User: The target is the ribonuclease P protein component from a Bacteroidales bacterium.

Target sequence: MDFGFPKHEKVCFKKDIDALLESGDVVFRYPLRVLYRNNTGSECHRALFTVPKKSFKRAVVRNLLKRRMREAYRHLKHLLGGEPFCDLMFIYVAKEIKDYGSIFSKMGEILVKIAGSGTKGNDLPAADAAEVL

Starting antibody Fv, numbered sequentially along each chain: VH: DVQLQESGPSLVKPSQTLSLTCSVTGDSISDGFWSWIRKFPGNRLEYMGFVLNDERPGYNPSLKSRISITRDTSKNQYYLDLNSVTTEDTATYYCANLDLDYWGQGTLVTVSA VL: DIVLTQSPATLSVTPGNSVSLSCRASQSISDDLHWYQQKSHESPRLLIKYASTRVSGIPSRFSGSGSGTDFTLSINSVETEDFGMYFCQQSKKTLKTFGGGTKLEIK

The predicted pose of the binder on its target:
Amino acid sequence: MDFGFPKHEKVCFKKDIDALLESGDVVFRYPLRVLYRNNTGSECHRALFTVPKKSFKRAVVRNLLKRRMREAYRHLKHLLGGEPFCDLMFIYVAKEIKDYGSIFSKMGEILVKIAGSGTKGNDLPAADAAEVL
Amino acid sequence: DVQLQESGPSLVKPSQTLSLTCSVTGDSISDGFWSWIRKFPGNRLEYMGFVLNDERPGYNPSLKSRISITRDTSKNQYYLDLNSVTTEDTATYYCANLDLDYWGQGTLVTVSA
Amino acid sequence: DIVLTQSPATLSVTPGNSVSLSCRASQSISDDLHWYQQKSHESPRLLIKYASTRVSGIPSRFSGSGSGTDFTLSINSVETEDFGMYFCQQSKKTLKTFGGGTKLEIK
Repeated sequence: MDFGFPKHEKVCFKKDIDALLESGDVVFRYPLRVLYRNNTGSECHRALFTVPKKSFKRAVVRNLLKRRMREAYRHLKHLLGGEPFCDLMFIYVAKEIKDYGSIFSKMGEILVKIAGSGTKGNDLPAADAAEVL
Repeated sequence: DVQLQESGPSLVKPSQTLSLTCSVTGDSISDGFWSWIRKFPGNRLEYMGFVLNDERPGYNPSLKSRISITRDTSKNQYYLDLNSVTTEDTATYYCANLDLDYWGQGTLVTVSA
Repeated sequence: DIVLTQSPATLSVTPGNSVSLSCRASQSISDDLHWYQQKSHESPRLLIKYASTRVSGIPSRFSGSGSGTDFTLSINSVETEDFGMYFCQQSKKTLKTFGGGTKLEIK
């Protein structure tokens, strides 16, 4: 399994982030809130990780929490499977610094739930992707 | 322990901007996610939007051209601005957290000439 | 938008009897459905989260069930303080929506 997190698997355009905020689906497992939506223009899942600056004023803490989320995602992203590919925004919501093990566990629960929402024996064609036109 | 309180005008004229403040006590708004909801005459509830802990907002598309949700962490307050109001914006306005388990008491705003 | 349809619109009940309130979603929302009570001149009060999890401090006579598109709030042995409006609300999408409500009133 490939556990990398290369640049093309990152959500970086404002329009894609705005779409997550305005029309995304939500999964919440404390300490993580995840917004996600199908992406029709990508050949892979893409992720963004956020830690609030005003809640964690020290950059070393924010980078630690972002790294823990990215590491968990890298190891667990295979749970999403293939199509439909999605964009995901991971939001850290706890006031305290959660350890890697708890973040890893909740990430796993979230990714399984997301994968289940798109795979329930659908026999609909990719016509849903054509609506984006 | 967490309390939210709406404040602002009870009467606004059409075409003006409706501006409301939510004051939060018992917790810091910098750690939370905060919402505005309104209830129309006839008991219809409408979710208006939210602001995240990194200050990114998400808005109801029906309001997107007219709405702004912002916060001021130094005052422990967040705000609703709704531009170009009409009589159809008459409602009770509530502030709440994102998950809607803590609500303010609500404030009735009437839009009338 | 996810439309939530509550039925019945009004439910008249004698205290001591049990009732069930229905909420139907226009698409599957898994268990991302929540139930609120709102009495006159009060804010909504969260009763049940995630279809079936009763919030701390809510009486055990309240229970929720369902998954996907069909959800039920049950009130066993209705008490006089239970009369008022009941709303369902979905959190499957960032754009949260509410049902039209069920008014529970004394028969």

Expert: Every structure and binding effect here is computed rather than measured.

User: The first trial is H:p.Arg56Leu + L:p.Ser30Asp. Heavy-chain H:Arg56, in CDR-H2, rests against target Leu21 and Met89, while light-chain L:Ser30, in CDR-L1, grazes target Lys113. What happens?

Expert: The pair is predicted to be helpful and becomes the baseline. H:Leu56 keeps only the target Leu21 contact, and L:Asp30 forms a salt bridge with target Lys113. Removing a charge from a hydrophobic patch and adding a charge pair could both contribute.

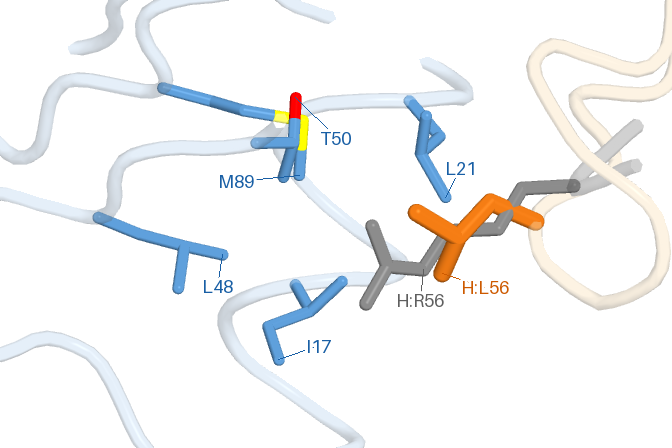
H:p.Arg56Leu near target Ile17, Leu21 and Met89, with the old side chain gray, the new one orange and target residues blue. These views use one predicted model apiece and draw its polar contacts as dashes; the text follows the consensus of the predictions, so the two can differ.

User: What about H:p.Asp31Ile + L:p.Tyr50Lys + L:p.Thr94Gly? H:Asp31 skims target Pro52, Ser55, Val93 and Lys95, and L:Tyr50 brushes target Phe28. L:Thr94, in CDR-L3, hydrogen-bonds to the target backbone from Leu21 to Gly24 and nestles among Leu21, Gly24, Val26 and Leu35.

Expert: This is a far poorer predicted binder, so the baseline stays. No reliable pose emerges. Glycine probably empties the space L:Thr94 fills and loosens the loop, though the other swaps may share the blame.

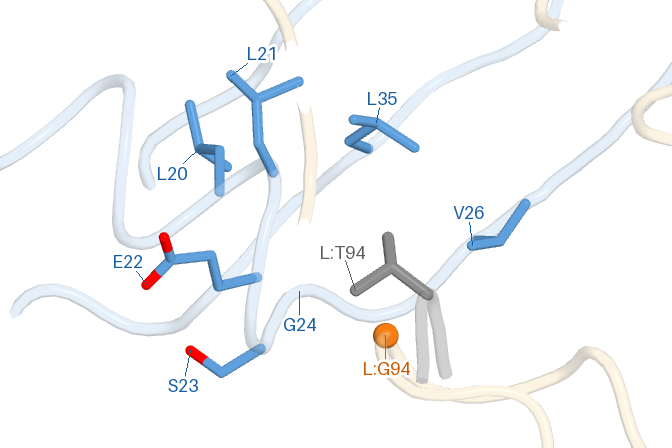
L:p.Thr94Gly laid onto the earlier pose, near target Leu21, Gly24, Val26 and Leu35.

User: How does L:p.Lys92Leu fare? This CDR-L3 lysine pairs its backbone with that of target Val26 and hydrogen-bonds to target Tyr36.

Expert: The modelled interaction gets much weaker, and the swap is dropped. The variant cannot be placed with confidence. Leucine's side chain makes no hydrogen bonds, which suggests that lysine's polar tip, or its charge near target Asp25, matters.

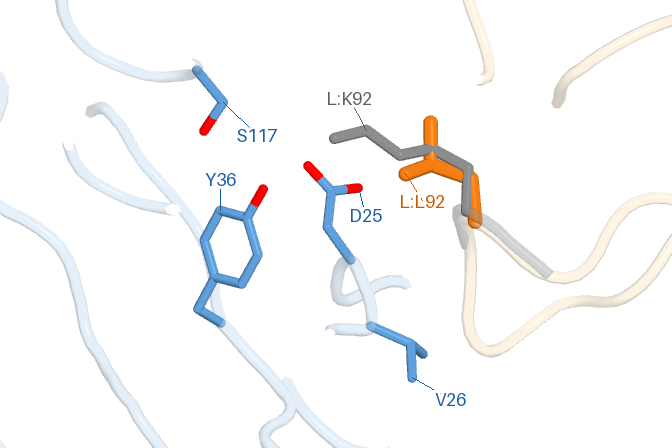
L:p.Lys92Leu beside target Asp25, Val26 and Tyr36.

User: Next is H:p.Leu56Asn + L:p.Lys93Gly. H:Leu56 leans on target Leu21, and L:Lys93 lies against target Asp25 in a salt bridge.

Expert: Together they are predicted to be very harmful, and neither is kept. The pose is too uncertain to give new contacts. Glycine cannot supply the salt bridge, and polar asparagine is a less natural neighbor for leucine, so either could be responsible.

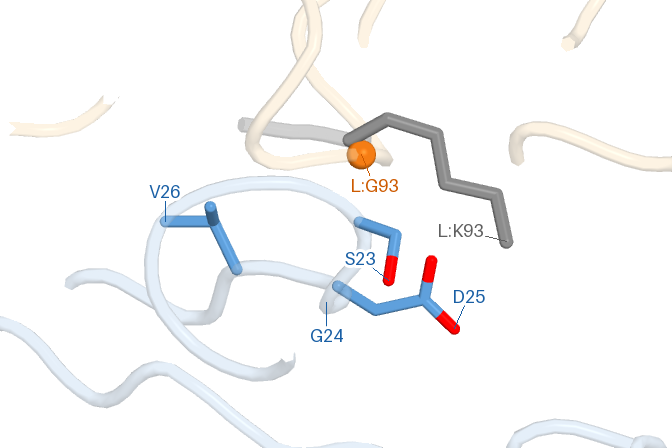
L:p.Lys93Gly alongside target Ser23 through Val26.

User: And H:p.Asp27Glu + H:p.Leu52Ile? H:Asp27, in CDR-H1, only just reaches target Lys95. H:Leu52, in CDR-H2, sits against target Leu21 and Ile91.

Expert: The result is a poorer predicted binder, leaving the baseline unchanged. H:Glu27 gains a salt bridge to target Lys95 and H:Ser30 meets target Lys54, but H:Ile52 touches only target Ile91. The lost hydrophobic contact may outweigh those gains, although neither swap is tested alone.

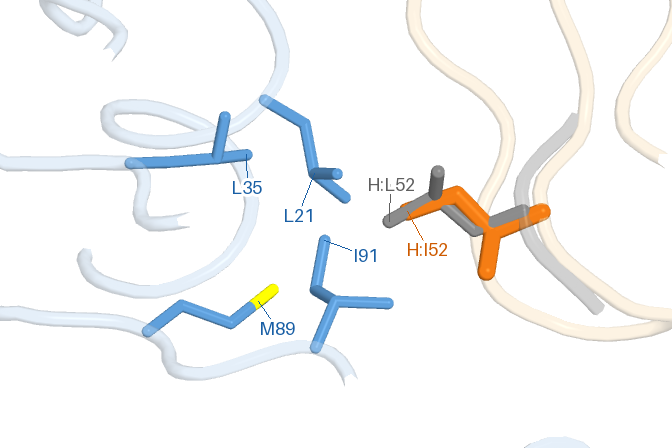
H:p.Leu52Ile with target Leu21, Leu35, Met89 and Ile91.

User: What does L:p.Thr94Val do? The threonine has its hydrogen bonds to the target backbone and its seat among target Leu21, Gly24, Val26 and Leu35.

Expert: The modelled interaction gets stronger, and L:Val94 joins the baseline. It keeps the same seat and the backbone-to-backbone bond with target Gly24, while giving up the side-chain hydrogen bonds. Valine has threonine's shape with a methyl in place of the hydroxyl, so this largely hydrophobic site seems to value a nonpolar fit above those bonds.

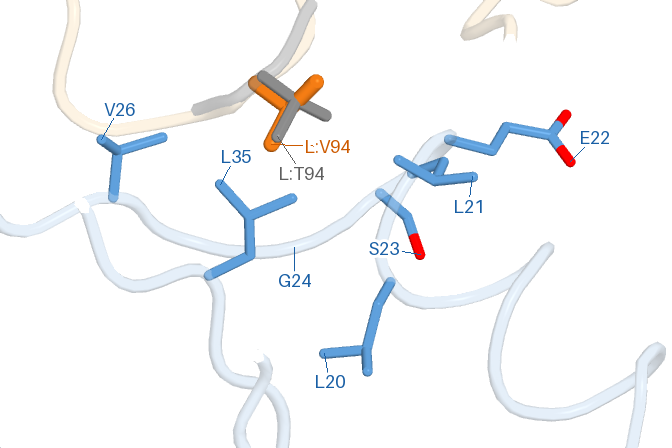
L:p.Thr94Val among target Leu21, Gly24, Val26 and Leu35.

User: Consider H:p.Leu56Val + L:p.Tyr50Arg. H:Leu56 contacts target Leu21, and L:Tyr50, in CDR-L2, lightly touches target Phe28.

Expert: This trial gives a much poorer predicted binder and is set aside. H:Val56 still reaches target Leu21, whereas L:Arg50 lands close to target Arg29. Repulsion between the arginines is a plausible cause, though the shorter valine may also cost something.

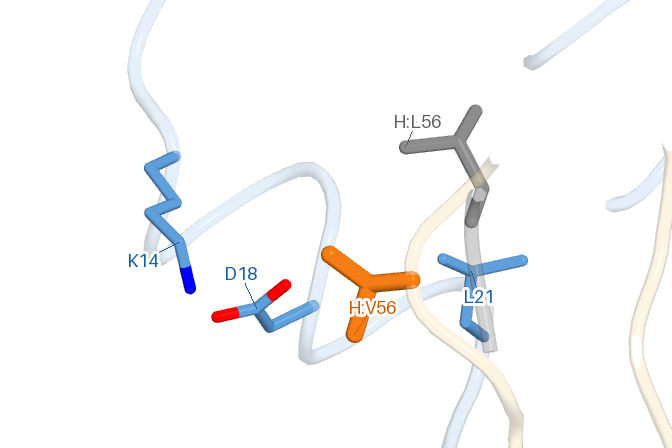
H:p.Leu56Val near target Lys14, Asp18 and Leu21.

User: What about H:p.Glu55Arg? This CDR-H2 glutamate has no lasting contact with the target.

Expert: It is predicted to be harmful, so glutamate stays. H:Arg55 finds no steady partner either, and H:Asp31 gains a contact with target Ser55. The contacts do not explain the loss.

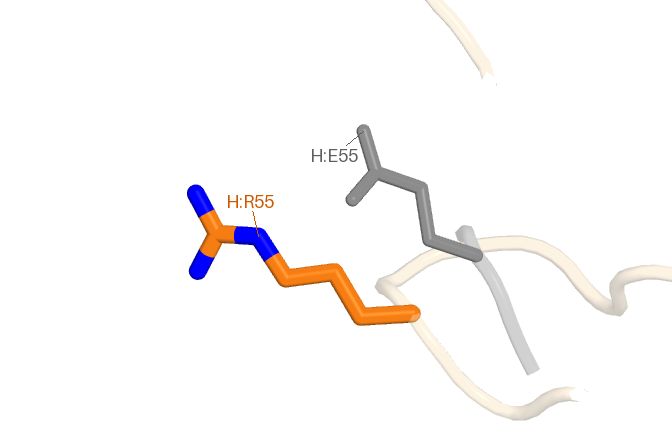
H:p.Glu55Arg, with no target residue close enough to draw.

User: And H:p.Ile29Asn, in CDR-H1? The isoleucine makes no consistent target contact.

Expert: The variant is a better predicted binder and takes over as the baseline. H:Asn29 merely grazes target Lys95, which hardly accounts for the gain. An effect on the loop's shape is possible.

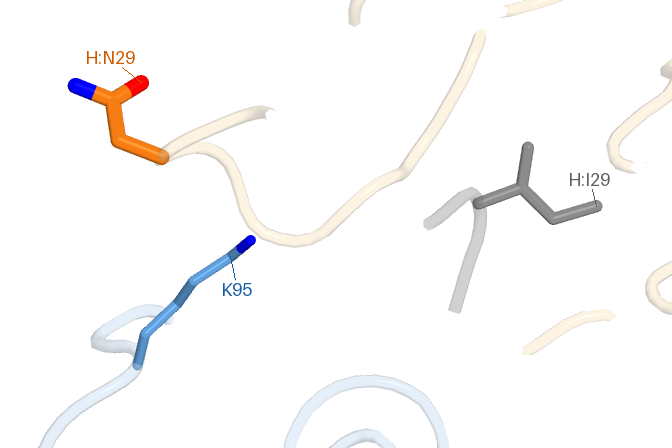
H:p.Ile29Asn near target Lys95, with the old binder laid onto the new pose.

User: How about H:p.Gly58Leu? This CDR-H2 glycine sits at the edge of contact with target Leu21.

Expert: The modelled interaction gets far weaker, and glycine is retained. H:Leu58 presses on target Leu21, but H:Phe50 and H:Leu56 both lose that residue, and H:Asn53 leaves target Pro52. Despite some gains elsewhere, the added bulk appears to crowd out well-placed neighbors.

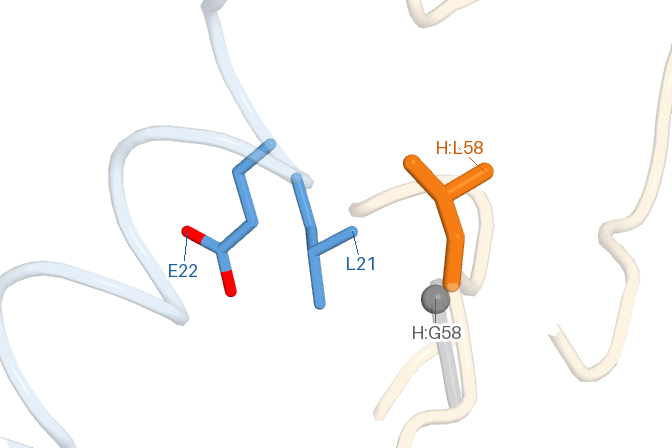
H:p.Gly58Leu beside target Leu21 and Glu22.

User: What does H:p.Gly58Thr do at that same glycine next to target Leu21?

Expert: It is predicted to be harmful too, though less so, and is not kept. H:Thr58 hydrogen-bonds to the backbone of target Leu21, yet H:Phe50 again loses its hold there. Both trials suggest that this position has little room for a side chain.

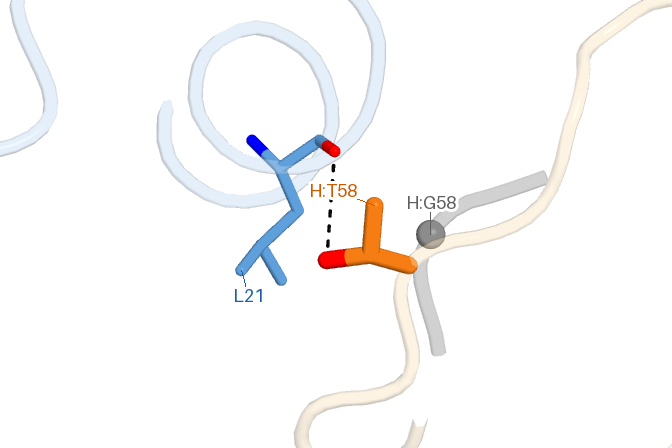
H:p.Gly58Thr beside target Leu21.

User: H:p.Glu55Arg comes up again, now on the baseline carrying H:Asn29, where H:Glu55 faintly touches target Lys53. What is the outcome?

Expert: Here it is predicted to be harmless, with no real gain, so the baseline stands. H:Arg55 sits near the like charge of target Lys53 without an evident penalty. The contacts do not show why the two backgrounds differ, but arginine helps in neither.

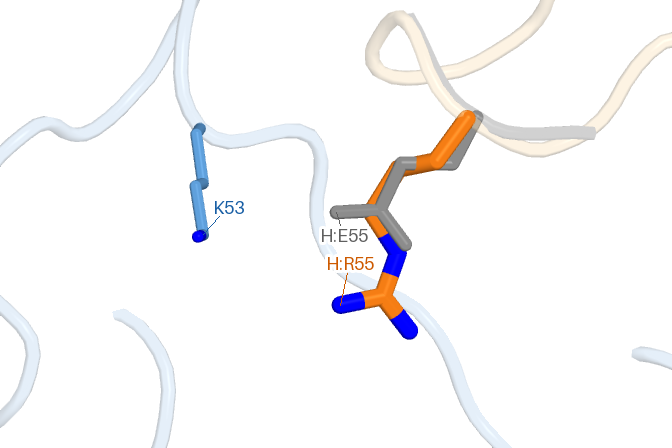
H:p.Glu55Arg near target Lys53.

User: And its neighbor, H:p.Asp54Glu? The aspartate brushes target Lys54.

Expert: The modelled interaction stays about the same, and the swap is not adopted. H:Glu54 brushes target Lys53 instead, while H:Arg71 loses both its contact with target Lys54 and the closeness of their like charges. Lengthening an acid at the fringe of the interface probably matters little.

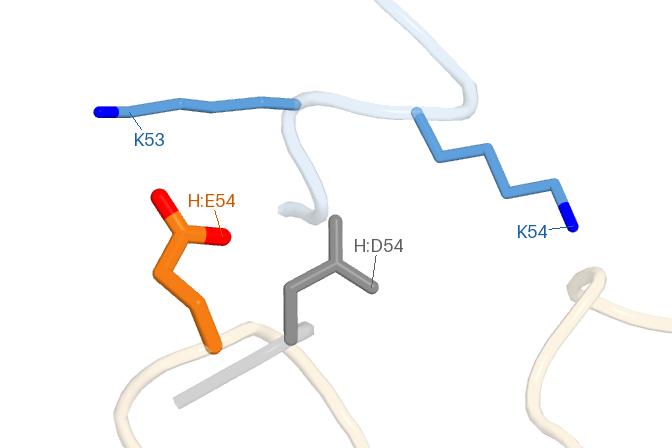
H:p.Asp54Glu with target Lys53 and Lys54.

User: Next is H:p.Asn29Ile + H:p.Leu52Phe + H:p.Leu100Glu. H:Asn29 grazes target Lys95, H:Leu52 now touches only target Ile91, and H:Leu100, in CDR-H3, has no stable target contact.

Expert: The combination is predicted to be helpful and becomes the baseline, restoring the original H:Ile29. H:Phe52 spans target Leu21, Met89 and Ile91, while H:Ile29 and H:Glu100 have no steady partners. The pose shifts: H:Asp27 forms a salt bridge with target Lys54, H:Ser28 moves its backbone hydrogen bond from target Lys95 to Lys54, and H:Asn53 leaves target Pro52. The aromatic ring plausibly covers the hydrophobic patch more fully, but no single swap can be credited.

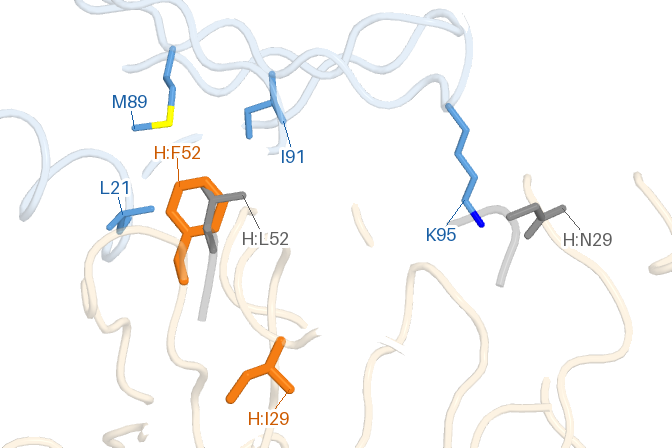
H:p.Leu52Phe + H:p.Asn29Ile with target Leu21, Met89, Ile91 and Lys95.

User: What about H:p.Ser30Ala + H:p.Asp31Glu + L:p.Val94Gln? H:Ser30 skims target Lys54. H:Asp31 lies along target Pro52, Lys53 and Lys54, hydrogen-bonding to both lysines' backbones, and L:Val94 sits among target Leu21, Gly24, Val26 and Leu35.

Expert: The modelled interaction gets much weaker, and all three are discarded. H:Ala30 has no steady contact, while H:Glu31 keeps the aspartate's contacts and adds a backbone hydrogen bond. L:Gln94 retains the backbone bond to target Gly24 but rests only against target Leu35. A long polar side chain in that hydrophobic site is the likeliest problem, though it is not isolated.

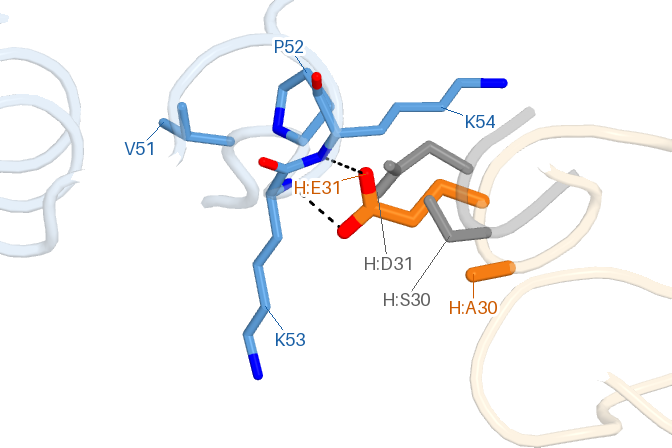
H:p.Asp31Glu + H:p.Ser30Ala alongside target Val51 through Lys54.

User: How does H:p.Phe50Gly + H:p.Asp99Leu + L:p.Asp30Glu fare? H:Phe50 leans on target Leu21. H:Asp99, in CDR-H3, forms a salt bridge with target Arg33, as L:Asp30 does with target Lys113.

Expert: It is a far poorer predicted binder, so the baseline holds. H:Gly50 loses contact, H:Leu99 trades its salt bridge for target Phe28, and L:Glu30 keeps its bridge while reaching target Ser117. The pose moves, adding light-chain salt bridges but costing CDR-H1 contacts with target Pro52 and Lys54. Losing the ring, the charge pair with target Arg33, or both probably outweighs the additions.

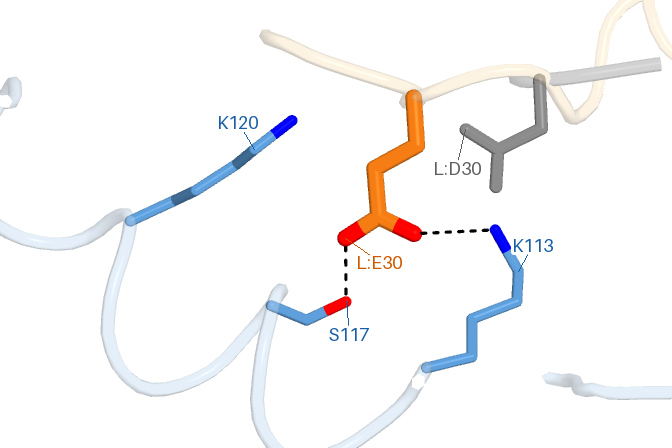
L:p.Asp30Glu near target Lys113, Ser117 and Lys120.

User: And H:p.Leu56Tyr? The leucine rests on target Leu21.

Expert: The swap is predicted to be harmless but no improvement, and leucine stays. H:Tyr56 keeps target Leu21 and extends to target Lys14 and Ile17. There seems to be room for a ring, though the extra contacts bring no net benefit.

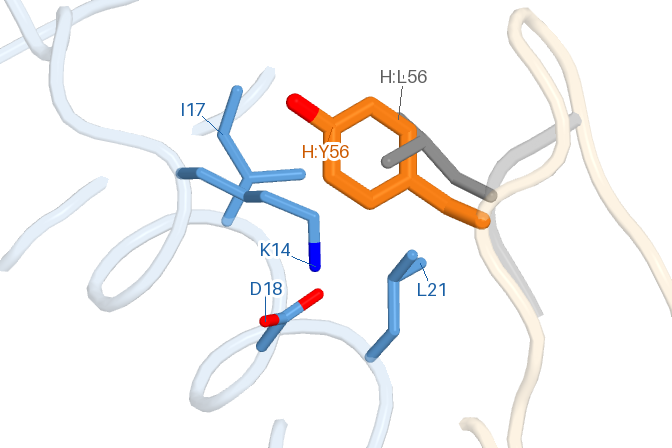
H:p.Leu56Tyr with target Lys14, Ile17, Asp18 and Leu21.

User: Which design is best overall?

Expert: It is the baseline carrying H:p.Leu52Phe + H:p.Arg56Leu + H:p.Leu100Glu + L:p.Ser30Asp + L:p.Thr94Val. It is a far better predicted binder than the start, with a confidently modelled interface.

Final sequence: VH: DVQLQESGPSLVKPSQTLSLTCSVTGDSISDGFWSWIRKFPGNRLEYMGFVFNDELPGYNPSLKSRISITRDTSKNQYYLDLNSVTTEDTATYYCANLDEDYWGQGTLVTVSA VL: DIVLTQSPATLSVTPGNSVSLSCRASQSIDDDLHWYQQKSHESPRLLIKYASTRVSGIPSRFSGSGSGTDFTLSINSVETEDFGMYFCQQSKKVLKTFGGGTKLEIK

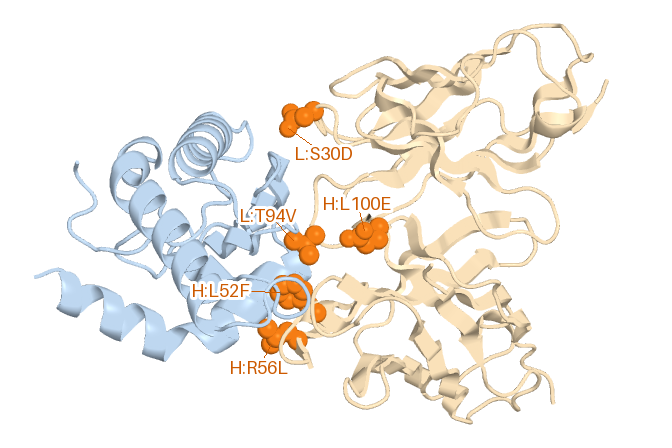
The whole final complex, with the target pale blue, the binder pale orange and side chains that differ from the start as orange spheres.

User: What does this target want from a binder?

Expert: The predictions favor hydrophobic cover over target Leu21, Val26, Leu35, Met89 and Ile91. H:Phe50, H:Phe52 and H:Leu56 gather around target Leu21, with tyrosine tolerated in place of H:Leu56. Single swaps give the clearest support to compact, nonpolar L:Val94, which also bonds through its backbone to target Gly24, and to keeping H:Gly58 and L:Lys92.

Around that core, the favored design matches charges: H:Asp27 with target Lys54, H:Lys64 with target Glu22, H:Asp99 with target Arg33, L:Asp30 with target Lys113, and L:Lys93 with target Asp25. H:Asp31 holds the target backbone at Lys53 and Lys54. None of these pairings is tested alone.

The predictions disfavor bulk at H:Gly58 and leucine in place of L:Lys92. Less directly, they argue against glycine or glutamine at L:Val94, a positive charge at L:Tyr50, and stripping the side chain from H:Phe50 or L:Lys93. A new salt bridge or hydrogen bond is not expected to pay when it costs hydrophobic contact with target Leu21.